The binder covered a largely helical patch and its adjoining loops in the C-terminal half of the target, an HTH araC/xylS-type domain-containing protein from a candidate division KSB1 bacterium. All structures and binding outcomes here were computed, not measured.

Target: MPKQTAIAQAIGFLKANWLDGKSLKEIAHLHRVDAGNLVRAFRKQEGMTVKQFVDQKRKEHVLARLSDMKFLGYAIGAELGFANDLAFYRWVKRAFGVSFVELRARNSGDQKPGRSAKTIKE

Starting binder: DEDDEELRLMLIEEFMYYIRNRNPDPDDVTEDQVLRIAEEPADSGDDPRFIFAILLGYRLYKKLIQ

Co-folded model of the target and the binder:
């Protein structure tokens, strides 16, 4: 196969299967392409790094889950491959600028959020 | 430590948010009531992790307000 066709297929695979957790090296190996070339081609084609793309997809995934009350933080964090709940909550705070529960309250359209645990502690 | 406190606060907040949407007062709800609410198949999908997470948040909340 032409080298550019294999890289294009690897980029397509990465975009379609970002949630699977396969590393860049694994994807490059599966498509028989150089990992460095894959990274550079991805950035050129998508206008962002692979890390930025995955972070964007993670944010979209979190937002899509917030409307369903059965998806507590542990469940979403597990879907996204976080090592533990605290790692997930901290990533949410860095990515969105607010806590996971505040993000859910804003996204759900809830017009009467209850008392915050932080407020009770203070 | 601060990591443990941050996690406890998030678990408490998820419990408070969850139970409020089921319309009991979290200050007046018993553990048996929380269990029965969280066991609803539409909520838990019969996942014991869901039930455990809600009960843990409840217990942490009750300890916080003591």
């Amino acid at each position: 196969m032409p080298k550019q066709t294999a890289i294009a297929q690897a980029i397509g695979f990465l975009k379609a299967n970002w949630l699977d957790g396969k590393s860049l090296k694994e994807i490059a190996h599966l498509h028989r392409v150089d990992a460095g070339n894959l990274v550079r081609a991805f950035r050129k084609q998508e206008g962002m790094t692979v890390k930025q793309f995955v972070d964007q997809k993670r944010k979209e995934h979190v937002l899509a889950r917030l409307s369903d009350m059965k998806f507590l933080g542990y469940a979403i964090g597990a879907e996204l491959g976080f090592a533990n709940d605290l790692a997930f909550y901290r990533w949410v705070k860095r990515a969105f600028g607010v806590s996971f529960v505040e993000l859910r309250a804003r996204n759900s359209g809830d017009q009467k959020p209850g008392r915050s645990a932080k407020t009770i502690k203070e | 430590d601060e990591d443990d406190e941050e996690l406890r606060l998030m678990l408490i907040e998820e419990f408070m948010y969850y139970i409020r949407n089921r319309n009991p007062d979290p200050d007046d709800v018993t553990e048996d009531q929380v269990l029965r609410i969280a066991e609803e198949p539409a909520d838990s999908g019969d996942d014991p992790r869901f039930i455990f997470a809600i009960l843990l948040g409840y217990r942490l909340y009750k300890k916080l307000i003591q």

The 66-residue minibinder used helix 1 to reach from the target's Leu86 and Tyr89 to its C-terminal tail, while helix 3 lay against the target's Leu72 and Tyr74. Each round mutated the incumbent, the best binder so far. Below, residues numbered 69 or higher are the target's, and the rest are the binder's.

Round 1, Pro41Asn, was predicted to bind better and was carried forward. The helix 2 proline had no steady target contact, and asparagine only grazed Lys70. Elsewhere, Glu6 gained a salt bridge to Lys93 and Leu7 reached Leu86, while some tail contacts shifted. Removing proline may have let the helices settle differently.

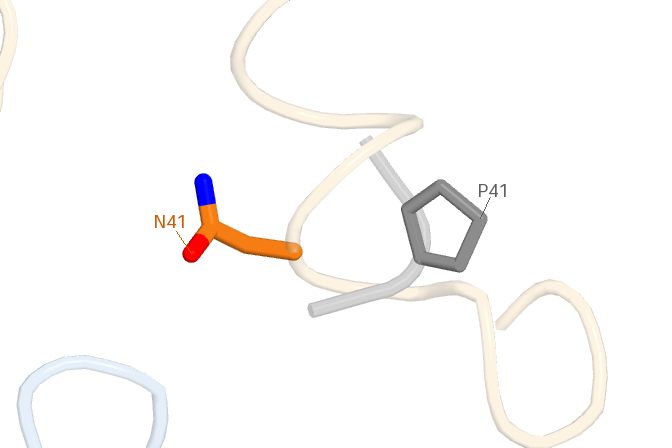
Pro41Asn, with no target residue near enough to draw; close-ups show old side chains in gray, new ones in orange and target residues in blue. These views use one predicted model apiece and draw its polar contacts as dashes; the description keeps to bonds found in a majority of the models.

In round 2, Ile12Phe/Phe50Glu appeared to leave the modelled binder far worse at binding, with no reliable placement. Ile12 had touched Ala117. Phe50, in helix 3, had rested on Lys70 and Leu72, its backbone hydrogen-bonded to Tyr74. A carboxylate probably suited that greasy site poorly, though neither mutation was isolated.

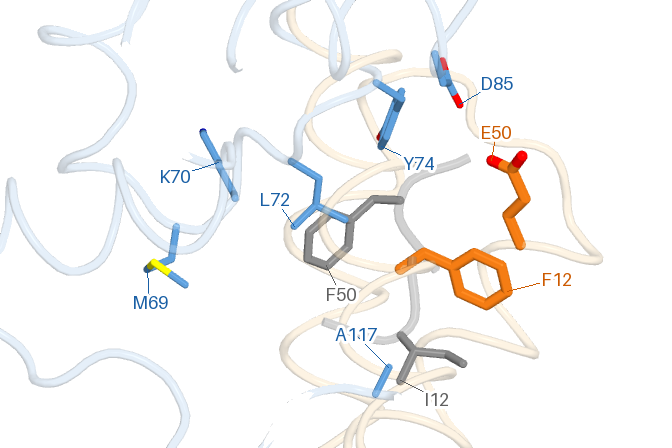
Ile12Phe/Phe50Glu laid onto the earlier design's pose, with target Lys70, Leu72, Tyr74 and Ala117.

Round 3 put Met10Tyr/Tyr17Ser on the target: probable severe impairment, and no dependable complex. Met10 had leaned on Tyr89. Tyr17 had spread across Met69, Val101, Arg104, Ala105 and Pro113 and hydrogen-bonded to Asp110, a surface serine seemed too small to cover.

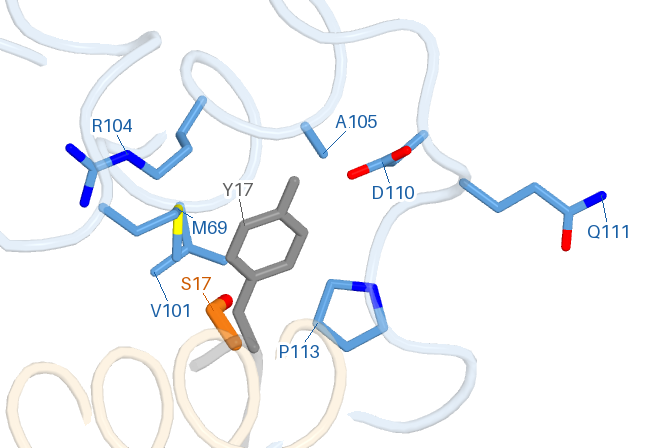
Tyr17Ser laid onto the earlier design's pose, with target Met69, Val101, Arg104, Ala105 and Asp110.

With Leu7Tyr/Asp27Glu in round 4, the binder was expected to bind far less avidly, and its position became uncertain. Leu7 had nestled against Asp85, Leu86 and Tyr89, and loop residue Asp27 had paired with Arg115. Either a crowding ring or a lengthened acid could have been responsible.

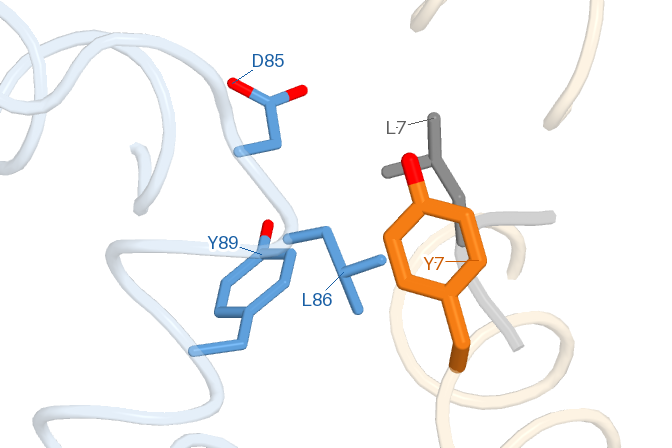
Leu7Tyr with target Asp85, Leu86 and Tyr89.

In round 5, the binder with Asp47Asn/Phe50Tyr badly underperformed the incumbent in prediction and found no trustworthy fit. Asp47 had hydrogen-bonded to Tyr74 from a loop. Neutralizing it may have weakened that bond, or the added hydroxyl at position 50 may have fitted poorly near Leu72.

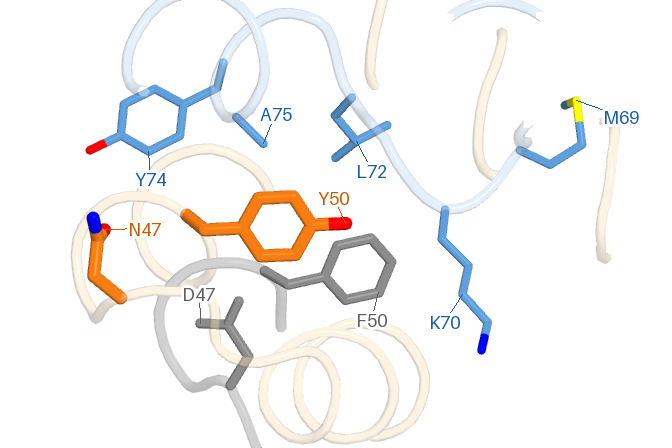
Asp47Asn/Phe50Tyr with target Lys70, Leu72 and Tyr74.

Round 6 checked Asp46Asn/Ala53Val in silico; it looked like an upgrade and became the incumbent. Loop position 46 had no steady contact either way. In helix 3, Ala53 had touched only Tyr74, whereas valine also reached Leu72. Fuller hydrophobic packing was a plausible but unisolated cause. Glu6 lost its bridge to Lys93, and Leu7 slipped off Leu86.

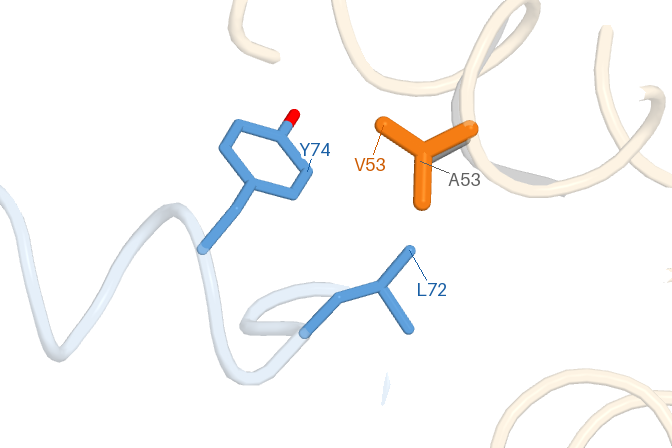
Ala53Val with target Leu72 and Tyr74.

For round 7, Leu9Lys/Phe50Glu, the computed call was far worse, with no credible docking. Leu9's nonpolar contact with Ala117 and Phe50's with Lys70 and Leu72 were both offered charges instead. Glutamate at 50 had now fared badly with different partner mutations, which pointed suspicion at it.

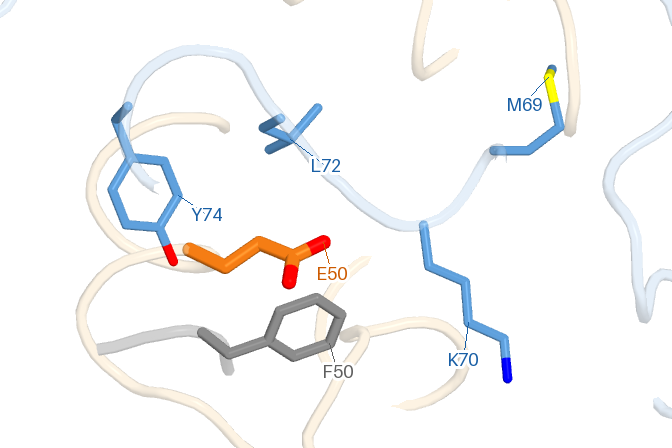
Phe50Glu with target Met69, Lys70, Leu72 and Tyr74.

In round 8, Asn41Tyr/Phe50Asp appeared to make modelled binding far worse, leaving the complex unresolved. Asn41 had lain against Lys70, beside Phe50. A short acid was unlikely to replace the ring's cover of Leu72, although tyrosine's bulk at 41 could also have interfered.

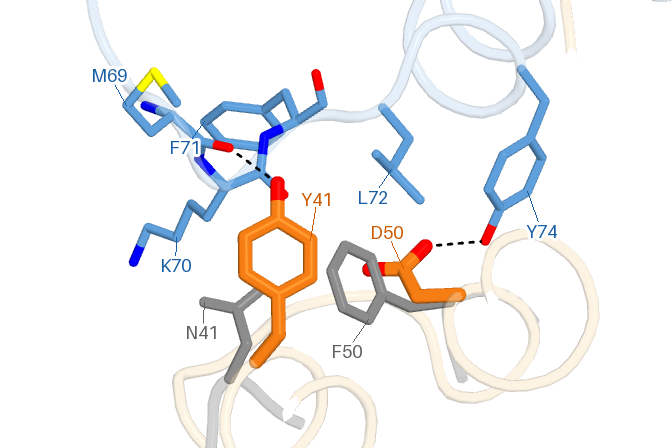
Asn41Tyr/Phe50Asp with target Lys70, Phe71, Leu72 and Tyr74.

Round 9 tried Leu7Phe/Glu13Ala: probable severe impairment, with no convincing arrangement. Leu7 had touched Tyr89. Glu13 had rested on Val101 and hydrogen-bonded to Ser116 and the Ala117 backbone. Alanine's side chain could not make those bonds, and a ring at 7 may again have been too bulky.

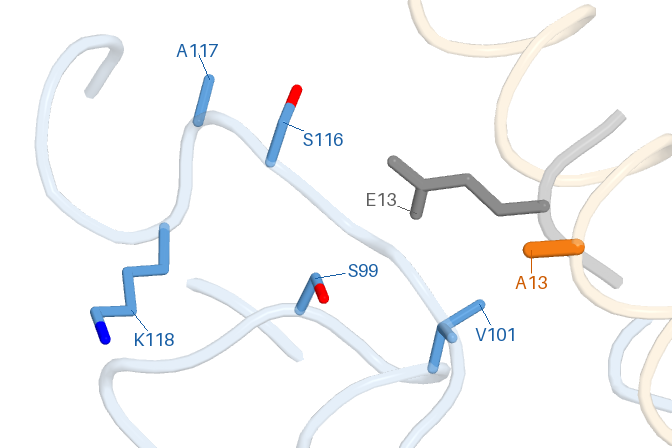
Glu13Ala with target Ser99, Val101, Ser116 and Ala117.

With Tyr18Gln in round 10, predicted binding was far less avid, and the binder could not be placed reliably. This helix 1 tyrosine had contacted only Met69. So modest a contact did not explain the drop; the ring may also have supported the binder's own fold.

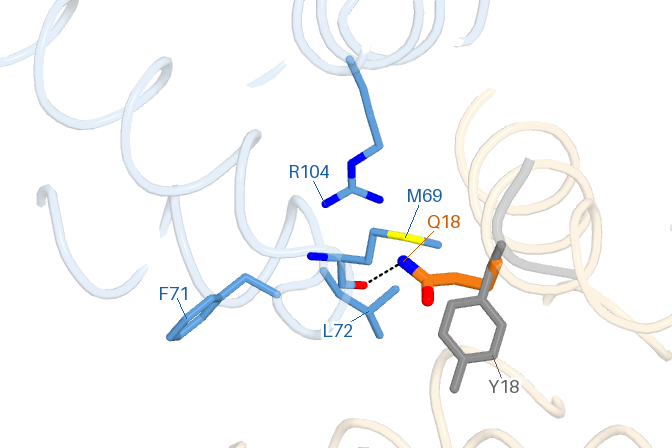
Tyr18Gln with target Met69, Phe71, Leu72 and Arg104.

In round 11, the binder with Glu5Gln/Leu9Phe roughly matched the incumbent in prediction and was not kept. Glu5's salt bridge to Lys121 dwindled to a faint touch, while Phe9 extended from Ala117 to Lys118 and Lys121. The changes may have cancelled, or this end of the tail may have mattered little.

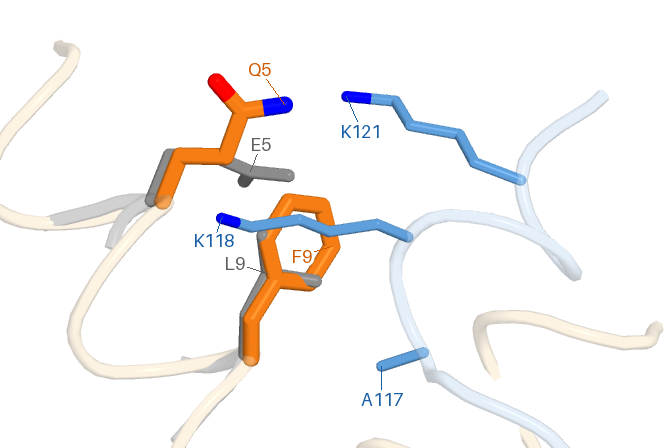
Glu5Gln/Leu9Phe with target Ala117, Lys118 and Lys121.

Round 12 checked Met10Tyr/Asn21Lys in silico; it looked like an upgrade and was carried forward. Tyr10 kept methionine's contact with Tyr89 and added Leu86. Further along helix 1, Asn21 had only brushed Asp110, but lysine formed a salt bridge with it. Glu13 switched its hydrogen bond from Ser116 to Ser99, and Leu7 regained Asp85 and Leu86. Broader packing and charge pairing could both have helped. Tyr10's acceptance here also made Tyr17Ser the likelier culprit in round 3.

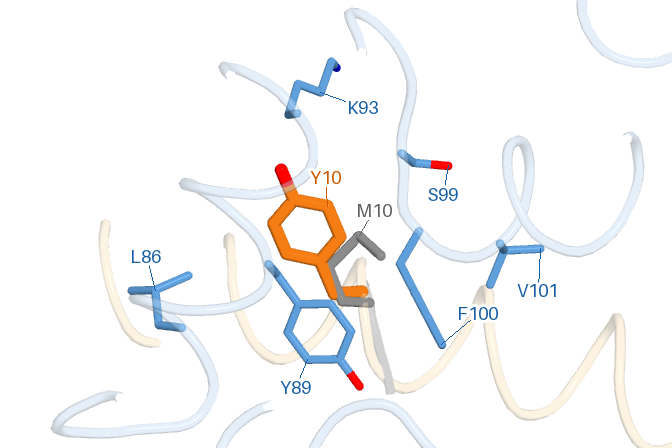
Met10Tyr with target Leu86, Tyr89, Lys93 and Phe100.

For round 13, Asn23Gly/Arg49Lys, the computed call was far worse, with no secure placement. Loop residue Asn23 had no steady target contact. Arg49, in helix 3, had lain on Tyr74 and bridged to Asp85. Glycine may have loosened the loop, or lysine may have substituted poorly for arginine's flat guanidinium group.

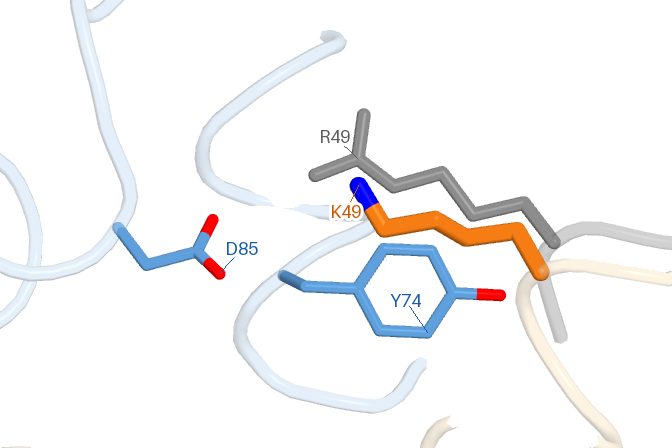
Arg49Lys with target Tyr74 and Asp85.

In round 14, Leu35Arg/Arg49Lys appeared to leave modelled binding about the same, and the incumbent stayed. Position 35, in helix 2, made no steady target contact before or after. Lys49 still touched Tyr74 but lacked the Asp85 bridge, so that bridge seemed dispensable in this variant.

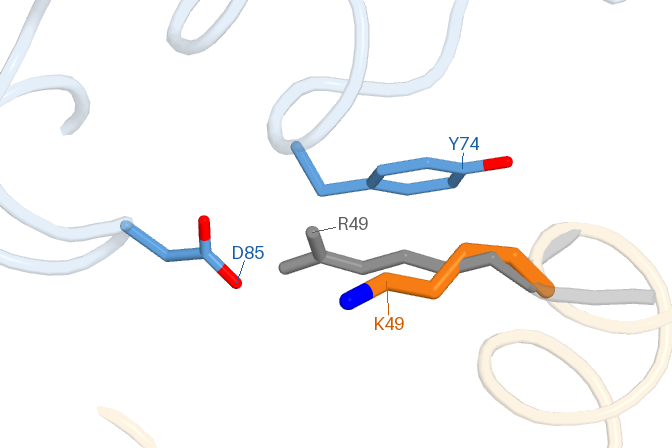
Arg49Lys with target Tyr74 and Asp85.

Round 15 put Tyr18Gln/Phe50Asn on the target: probable impairment. Where Tyr18 had skimmed Met69, glutamine hydrogen-bonded to its backbone. Asn50 kept touching Leu72, retained the backbone bond to Tyr74, and added hydrogen bonds to Tyr74 and the Lys70 backbone. The new polar bonds apparently did not repay the lost aromatic surface.

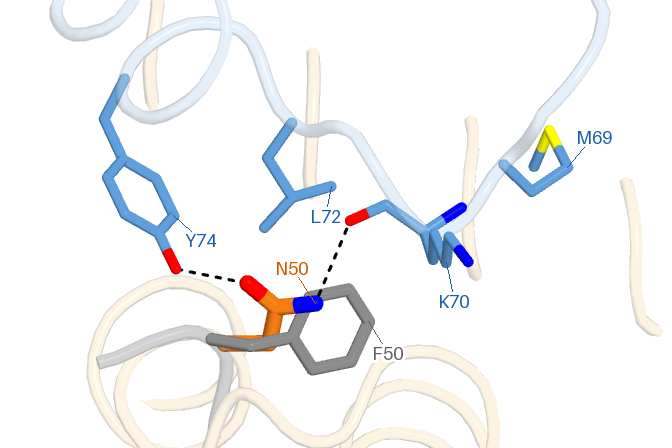
Phe50Asn with target Met69, Lys70, Leu72 and Tyr74.

With Phe50Asn alone in round 16, the binder was expected to bind far less avidly and had no dependable position. This isolated position 50 and supported the inference that its ring mattered against Lys70 and Leu72. The contacts did not establish why adding Tyr18Gln had softened the loss.

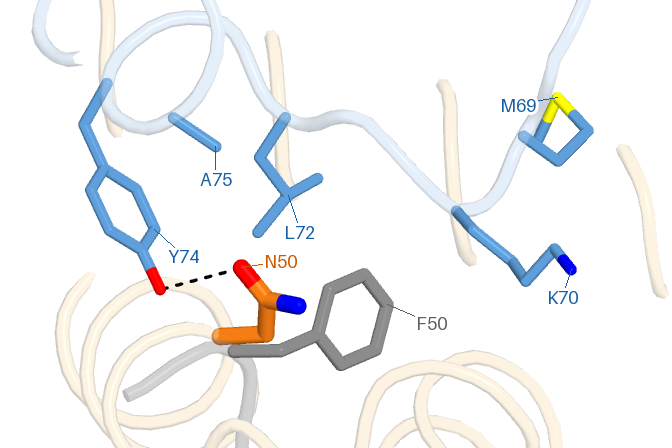
Phe50Asn with target Lys70, Leu72, Tyr74 and Ala75.

In round 17, the binder with Arg49Lys alone fell far short of the incumbent in prediction. Yet lysine kept both the Tyr74 contact and the Asp85 bridge, and Asp47 gained packing against Tyr74. The contacts explained neither this drop nor the tolerance seen alongside Leu35Arg.

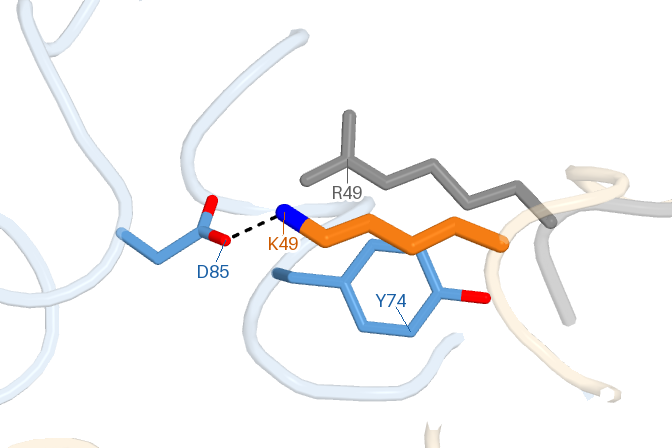
Arg49Lys with target Tyr74 and Asp85.

Round 18 checked Glu13Ser/Asp43Glu in silico; it looked like a major downgrade, with no reliable complex. Loop residue Asp43 had scarcely met Lys70, whereas Glu13 had hydrogen-bonded to Ser99 and rested on Val101. Serine, like alanine, was probably too short, though neither was tested alone.

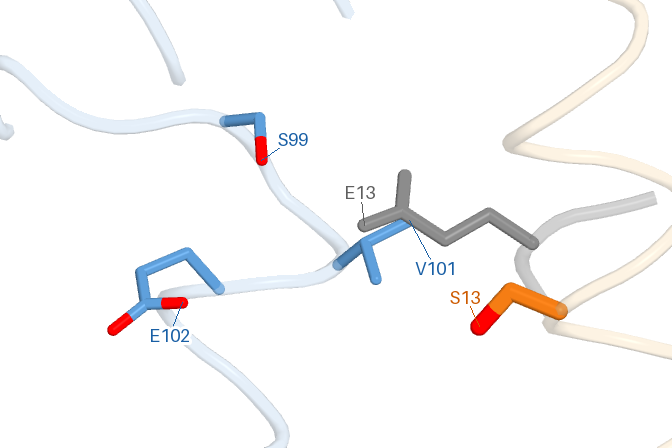
Glu13Ser with target Ser99, Val101 and Glu102.

The best design came from round 12 and carried Met10Tyr/Asn21Lys/Pro41Asn/Asp46Asn/Ala53Val. It was predicted to bind far better than the start, through a confidently modelled interface.

Final binder: DEDDEELRLYLIEEFMYYIRKRNPDPDDVTEDQVLRIAEENADSGNDPRFIFVILLGYRLYKKLIQ

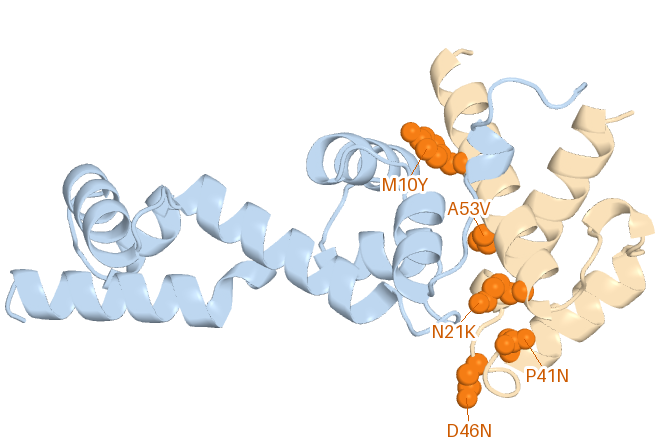
The whole final complex, with the target pale blue, the binder pale orange and side chains that differ from the start as orange spheres.

The predictions favored nonpolar cover of the target's Leu72 and Tyr74 patch, supplied by the binder's Phe50, Val53 and Ile54 and edged by Asp47 and Arg49. On helix 1, they favored leucine at 7 and tyrosine at 10 against the target's Leu86 and Tyr89, and a broad aromatic at 17 across its Met69, Val101, Arg104 and Ala105. Long acids at 13 and 14 reached the target's Ser99, Tyr89 and Gly73 backbone. Complementary charges flanked these contacts, with Asp3 and Glu6 meeting the target's Arg90, and Lys21 its Asp110. The final interface did without the target's tail beyond that point.

The clearest changes to avoid, each predicted to be harmful alone, were Phe50Asn, Tyr18Gln and, less consistently, Arg49Lys. Acids or tyrosine at 50, rings at 7 and short side chains at 13 or 17 were also disfavored, but were seen only alongside other mutations.